# Designing a nanobody against a chalcone isomerase domain-containing protein

The target, a chalcone isomerase domain-containing protein from Burkholderiales: MTASATSASTPTWPRMARCAGMLTLTAASAIYIPHAHATGSSFAPTEVVQGTPLVLQGSSTRYRAIFKVYDMALYLPRKVQTVEEALQLNGPVGIQFLALRDLPGADLGLSFIRGLKNNATPEQMQRYTLTSNRLIEIFSGRSKVAPGETFAMEFVPGQGTTFFIHGVQQGDPVGDDEYFGLILRIWLGDAPADRKLKASLVPAAAR

The starting nanobody, numbered sequentially along its chain: QVQLQESGGGLVQPGGSLRLSCAASGTPFRLIFLGWYRQAPGKERELVASILDDGITDYAESVEGRFTISRDNVKNTLYLQMNSLKPEDTAMYYCRDVISNSWGQGTQVTVSS

A model of the two together, with the target as the first chain:
Amino acid sequence: MTASATSASTPTWPRMARCAGMLTLTAASAIYIPHAHATGSSFAPTEVVQGTPLVLQGSSTRYRAIFKVYDMALYLPRKVQTVEEALQLNGPVGIQFLALRDLPGADLGLSFIRGLKNNATPEQMQRYTLTSNRLIEIFSGRSKVAPGETFAMEFVPGQGTTFFIHGVQQGDPVGDDEYFGLILRIWLGDAPADRKLKASLVPAAAR
Amino acid sequence: QVQLQESGGGLVQPGGSLRLSCAASGTPFRLIFLGWYRQAPGKERELVASILDDGITDYAESVEGRFTISRDNVKNTLYLQMNSLKPEDTAMYYCRDVISNSWGQGTQVTVSS
């Protein structure tokens, strides 16, 4: 066993850190989360989208029965107290994700299409089938998003939604304003991907 | 891994019709989201039509009203009915399973008088 790991240098998870200085000492455990980080704290309190300052509305870790999946942060032009306000707010929106495990591109694509189908009408799905194909291609065209890598969406009214993987823009903006509303409903809709995550992103004021 | 094989291409006169087929095999995935793409010489590959496993379809503007995508879930076969063909439809046509990012080898369609 000649692991030359002085692993005390496990990197912190700052928003700006893209350096891959992690040294893996064990590989057998799929449930090993290598870091005891406060995952929501890695997101900056503000973000700028095309010159418009956005504030951090909420962030949390998504958990599944079999996987801790990613940290997610929602950025809005102003803080809101209800999901309805978030869905109706005019202006740019940012969504940031930090992968906590290997996220195979096919699994991400499948999650996106399932989330859209669960929260859109059949008429909306038909109107946006080619658009959804384009969205899924962004992720399914890759083998995976690795732990510590980010992906993001930046929506601008009248322009569509721009996707980023580990800081790299993935082609032209996708879809229109209505389509971004469908994307956002994956997490904030009536059949959200994770109900606890939805509640963390936009806590009810009275609850 | 899904394996995809296109067939049905050929030479046709303007205004003619062709029906492309794409047989899918070897897949552990349910084929949820399928599409036809084409690539003309010197151009980038473009999406032509898409179909979901529940039959919802959509089309690129350039082919809407002329092309019809369909699927047979029992045979795991995707189809593209191409009517009113134009010279600008000349391309190599590919089927794709979007979720797994699997492509067929393509079938040539040539529209010329």
């Amino acid at each position: 066993m000649t692991a030359s790991a002085t692993s005390a240098s496990t990197p912190t998870w700052p928003r700006m850190a893209r350096c891959a200085g992690m040294l893996t000492l064990t590989a057998a455990s799929a449930i090993y989360i290598p870091h005891a980080h406060a995952t929501g704290s890695s997101f900056a309190p503000t973000e700028v989208v095309q010159g418009t300052p956005l504030v951090l509305q909420g962030s949390s870790t998504r958990y599944r029965a079999i996987f801790k999946v990613y940290d997610m942060a929602l950025y809005l032009p102003r803080k809101v107290q209800t999901v309805e306000e978030a869905l109706q707010l005019n202006g740019p929106v940012g969504i940031q994700f930090l992968a906590l495990r290997d996220l195979p591109g096919a699994d991400l694509g499948l999650s996106f299409i399932r989330g859209l189908k669960n929260n859109a009408t059949p008429e909306q799905m038909q109107r946006y089938t080619l658009t959804s194909n384009r969205l899924i291609e962004i992720f399914s065209g890759r083998s995976k998003v690795a732990p510590g890598e980010t992906f993001a969406m930046e929506f601008v009214p009248g322009q569509g939604t721009t996707f980023f993987i580990h800081g790299v823009q993935q082609g032209d903006p996708v879809g229109d304003d209505e389509y971004f509303g469908l994307i956002l409903r994956i997490w904030l809709g009536d059949a959200p991907a994770d109900r606890k995550l939805k509640a963390s992103l936009v806590p009810a004021a009275a609850r | 891994q899904v394996q995809l094989q296109e067939s049905g291409g050929g030479l046709v006169q303007p205004g003619g019709s062709l029906r492309l087929s794409c047989a899918a095999s070897g897949t552990p995935f349910r084929l949820i989201f399928l599409g036809w793409y084409r690539q003309a010489p010197g151009k980038e590959r473009e999406l032509v039509a898409s179909i979901l496993d529940d039959g919802i379809t959509d089309y690129a503007e350039s082919v809407e009203g002329r092309f019809t995508i369909s699927r047979d879930n029992v045979k795991n076969t995707l189809y593209l009915q191409m009517n009113s063909l134009k010279p600008e439809d000349t391309a190599m046509y590919y089927c794709r399973d979007v979720i797994s990012n699997s492509w067929g080898q393509g079938t040539q369609v040539t529209v010329s008088s």

All structures and binding effects here are predicted, not measured, and may be mistaken.

## Round 1: I99V

The CDR3 mutation I99V ranks worse than the starting design. The parent's I99 rests against target A106, L110 and I136, while the variant cannot be placed reliably. Valine is one carbon shorter and may fill this hydrophobic patch less well.

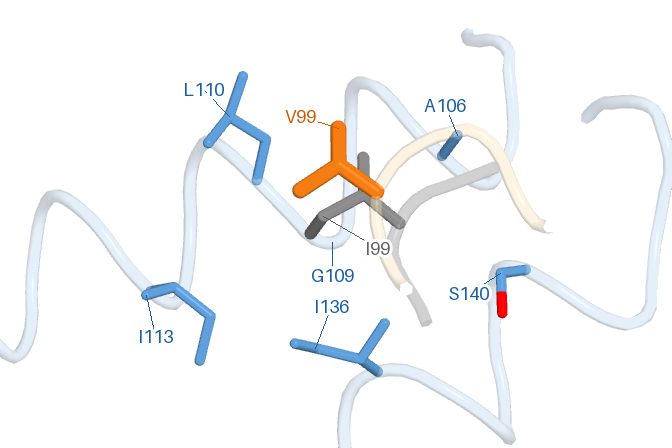
I99V near target A106, L110 and I136, with the old side chain gray, the new one orange and target residues blue. Only one of the repeated predictions is pictured each time, with dashes for its possible hydrogen bonds; the text counts only contacts that most of the models share.

## Round 2: D53S

With D53S in CDR2, computed binding goes down. The parent's D53 forms a salt bridge with target K117. The variant's position is uncertain, but serine plausibly suffers from offering no negative charge to that lysine.

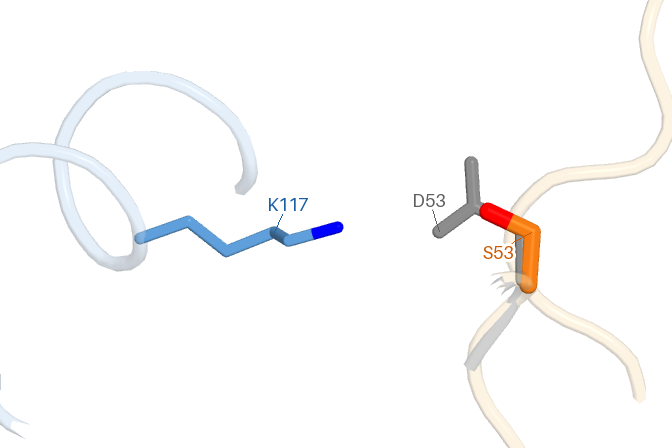
D53S beside target K117, with the variant laid onto the parent's pose.

## Round 3: R96E

R96E, in CDR3, brings a predicted loss. The parent's arginine lies against target E137 and forms a salt bridge with it. No dependable pose emerges for the variant, though a glutamate here would probably repel E137.

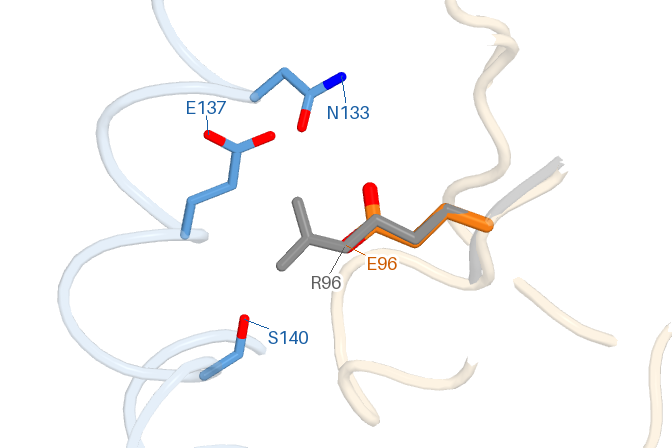
R96E overlaid on the parent's pose, with target N133, E137 and S140.

## Round 4: F29S and R96H

Together, F29S in CDR1 and R96H in CDR3 rank far better. Binder position 29 has no steady target contact before or after. H96 still touches target E137, but the salt bridge is gone, so that pairing appears dispensable. The contacts do not explain the improvement, and neither mutation can be credited alone. The double mutant becomes the parent.

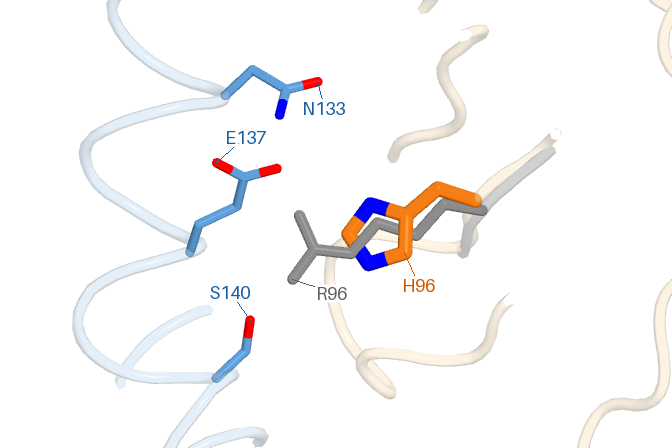
R96H with target N133, E137 and S140.

## Round 5: N101I

Computed binding falls sharply with N101I in CDR3. Asparagine touches target S140, and isoleucine reaches E137 as well. New contacts appear elsewhere, including binder I32 with target L110, but binder Y37 and S50 lose their hydrogen bonds to target E137 and N133, respectively. A hydrophobic group on this polar edge may unsettle the neighboring bonds.

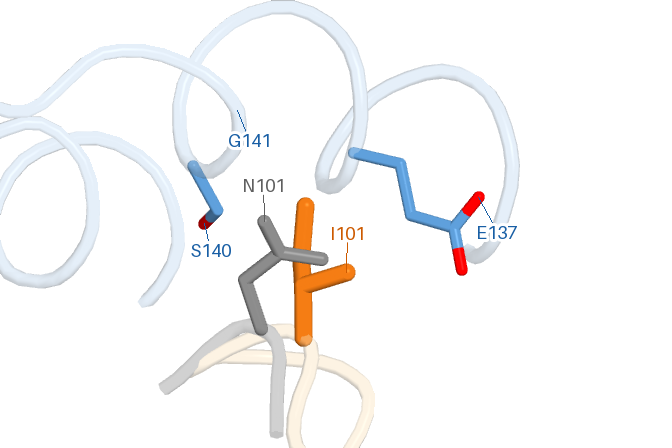
N101I with target E137, S140 and G141.

## Round 6: S50E

S50E, in CDR2, gives a large predicted loss. The parent's small serine hydrogen-bonds to target N133, and the variant has no trustworthy pose. A long, charged side chain is probably hard to fit so near the center of the interface.

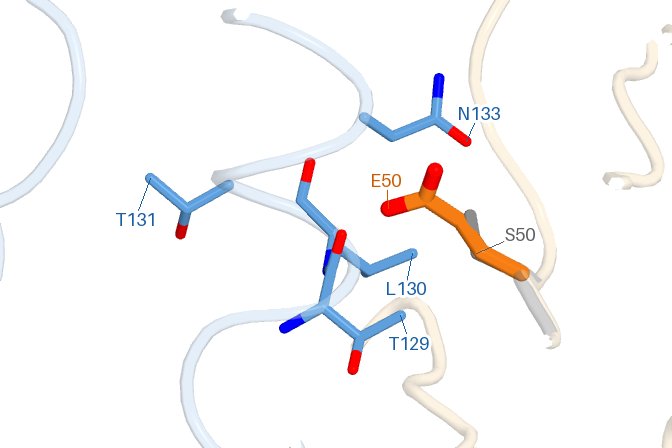
S50E laid onto the parent's pose, near target T129, L130 and N133.

## Round 7: N101D

N101D ranks far worse. The parent's asparagine lies against target S140, while the variant's placement is unresolved. Aspartate keeps the shape but adds a charge, perhaps unwelcome near target E137. Taken with N101I, this suggests a preference for a neutral, polar side chain.

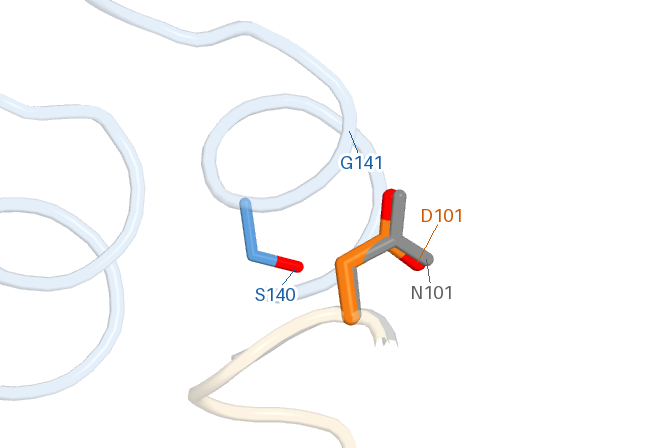
N101D superimposed on the parent's pose, with target S140 and G141.

## Round 8: I56R

I56R in CDR2 yields a predicted gain. Like isoleucine, arginine lies along target M125 and Q126. Binder L52 gains contact with target K117 and T129, although binder D54 loses its salt bridge to K117. Arginine may suit this spot because its long stem covers methionine while its tip can meet polar groups or water. The mutation joins the parent.

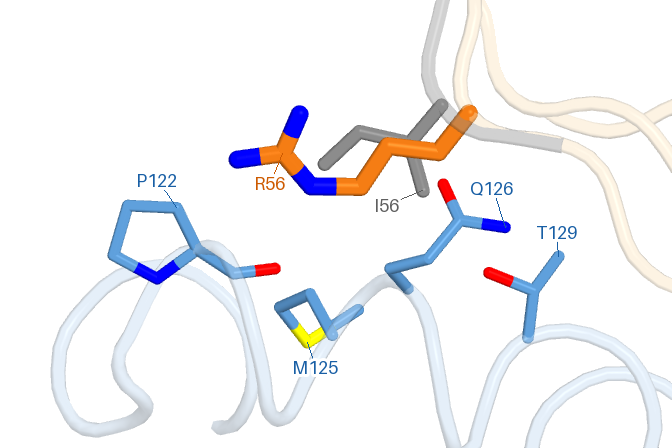
I56R with target P122, M125, Q126 and T129.

## Round 9: D58T

With D58T in CDR2, computed binding drops steeply. The parent's aspartate contacts target T129 and L130 and hydrogen-bonds to the L130 backbone. The variant cannot be positioned with confidence. Threonine branches close to its own backbone and might crowd the target helix.

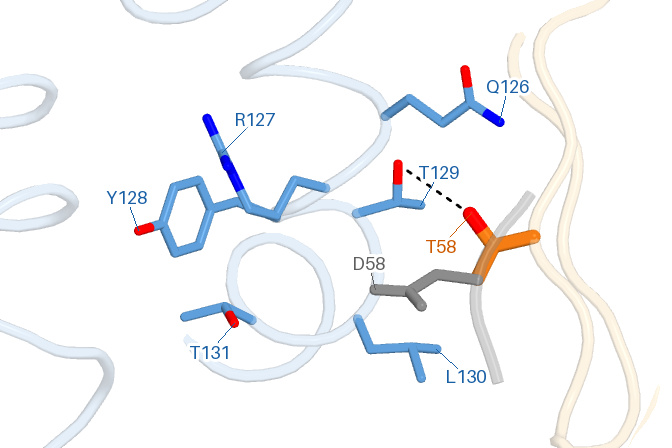
D58T beside target residues Q126 through T131.

## Round 10: F33L

A large predicted loss follows F33L in CDR1. Phenylalanine spans target I113, T129, S132, N133 and I136, whereas leucine retains only N133. Binder I32 picks up contact with target I113, evidently without making up the difference. The broad ring seems to fill a space that leucine cannot.

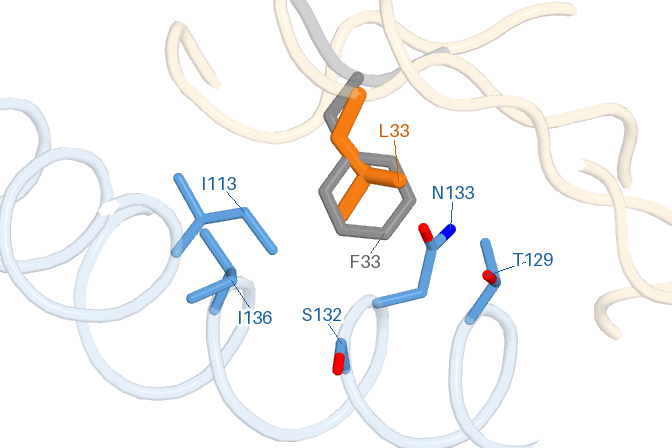
F33L among target I113, T129, S132, N133 and I136.

## Round 11: S50A and R56K

The CDR2 pair S50A and R56K ranks far worse. In the parent, S50 touches target L130 and hydrogen-bonds to N133, while R56 lies along target M125 and Q126. Alanine lacks the hydroxyl, and lysine keeps the charge but lacks arginine's flat, multi-donor tip. With no reliable pose and both changed at once, either could be responsible.

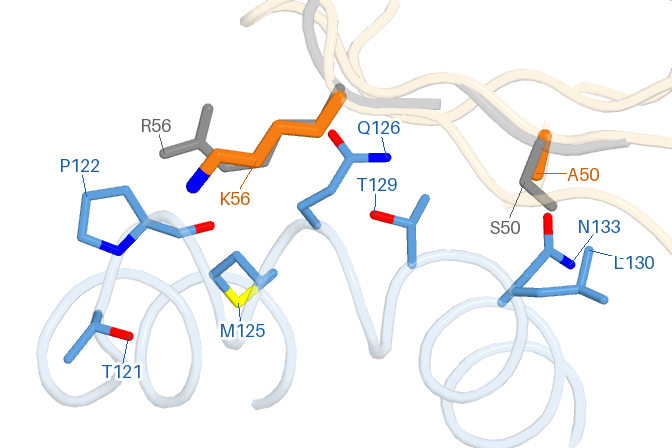
R56K and S50A laid onto the parent's pose, with target residues including M125, Q126, L130 and N133.

## Round 12: D58G

Computed binding goes up with D58G. Aspartate's hydrogen bond to the target L130 backbone disappears, and glycine only grazes T129 and L130. Losing that bond is therefore unlikely to explain the D58T result by itself. Room may matter more, with glycine relieving crowding that threonine would aggravate. D58G is carried forward.

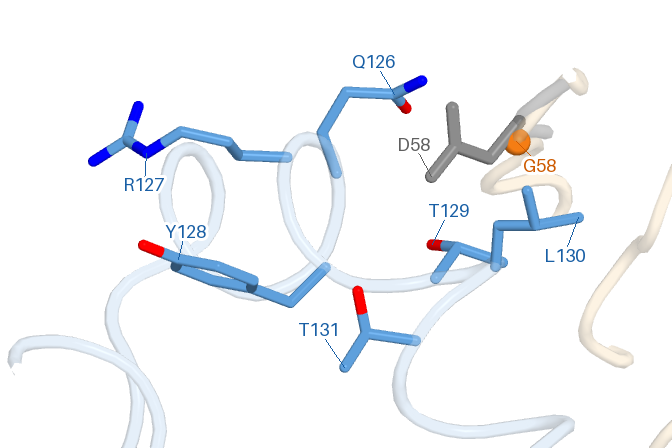
D58G beside target residues Q126 through T131.

## Round 13: I99Y

I99Y produces a large predicted loss. The parent's isoleucine now meets target A106, G109 and L110. Tyrosine keeps A106 and L110 and adds a hydrogen bond to target D107. However, binder L52 leaves target I113 and T129, and binder R56 loses a hydrogen bond to the target P122 backbone. The ring may shift the whole nanobody, and with I99V this points to a narrow size preference.

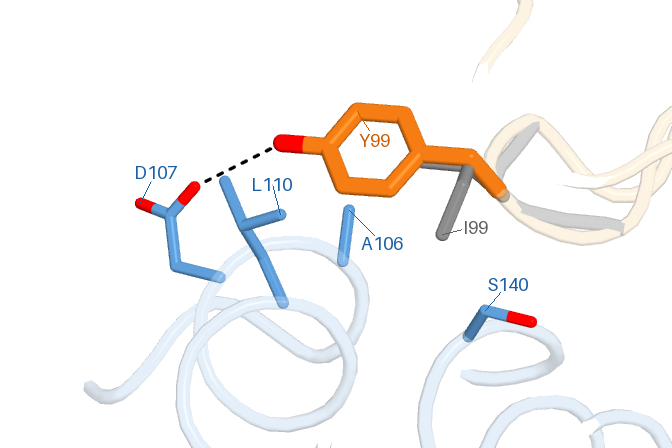
I99Y with target A106, D107, L110 and S140, the old binder laid onto the new pose.

## Round 14: V98Y

V98Y in CDR3 ranks far worse. Valine sits against target I136 and E137. Tyrosine keeps the backbone hydrogen bond to target S140 but trades I136 for a hydrogen bond to N133. Meanwhile, framework residues Y37 and L47 both lose their hold on target N133, suggesting that the larger side chain displaces its established partners.

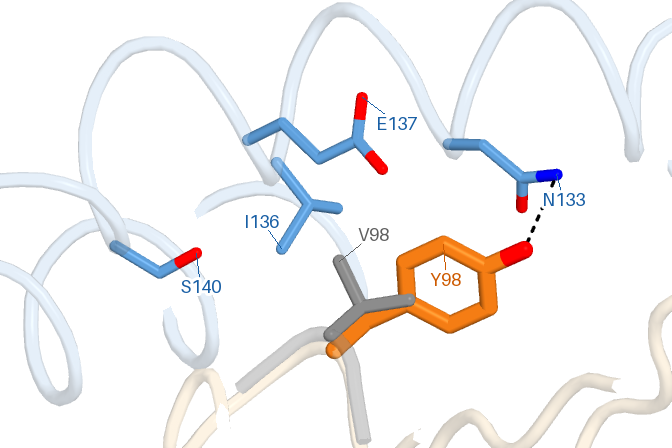
V98Y with target N133, I136, E137 and S140.

## Round 15: D53E

D53E leaves computed binding about the same, and the parent is retained. Aspartate's salt bridge with target K117 gives way to a glancing contact from glutamate. Since serine ranked worse here, a nearby negative charge may matter more than an exact pairing.

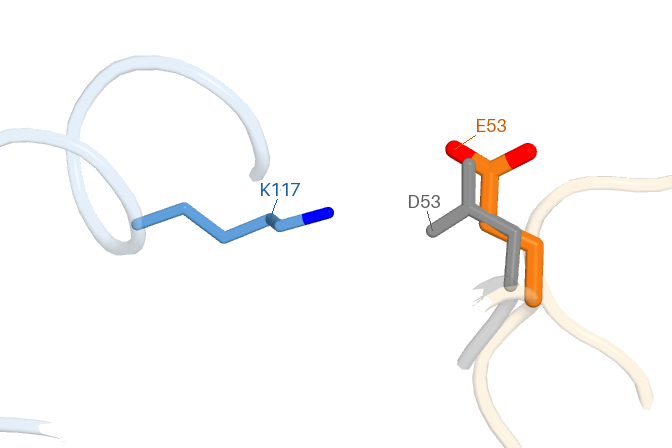
D53E beside target K117.

## What this target asks of a binder

The best design carries F29S, I56R, D58G and R96H. It ranks far better than the start, and its interface is predicted with confidence.

Final sequence: QVQLQESGGGLVQPGGSLRLSCAASGTPSRLIFLGWYRQAPGKERELVASILDDGRTGYAESVEGRFTISRDNVKNTLYLQMNSLKPEDTAMYYCHDVISNSWGQGTQVTVSS

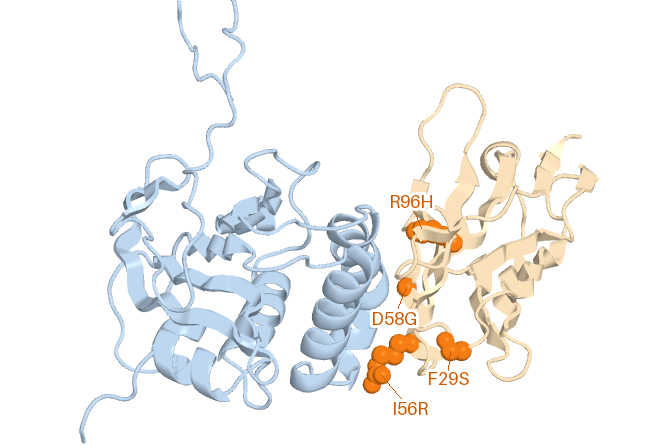
The final complex, with the target pale blue, the binder pale orange and side chains that differ from the start as orange spheres.

The predictions favor a closely fitted hydrophobic core on the target's helices. Binder F33 supplies a broad ring between target I113, T129 and I136, with L52 alongside. Isoleucine suits binder position 99, against target A106 and L110, and compact valine suits position 98, against target I136.

Beside this core, target N133 takes hydrogen bonds from binder Y37 and S50 and touches binder L47. The predictions favor preserving that arrangement, with a small polar residue at 50.

Around the rim, they favor an acidic residue at binder position 53 near target K117, arginine at 56 along target P122, M125 and Q126, glycine at 58, and neutral asparagine at 101. Histidine at 96 is compatible with target E137, though it was only introduced together with F29S.

The changes to avoid are shrinking binder residue 33 or 99, tyrosine at 98 or 99, threonine at 58, isoleucine at 101, and acidic side chains at 50, 96 or 101. A new hydrogen bond brought no predicted gain where it came at the expense of the surrounding fit.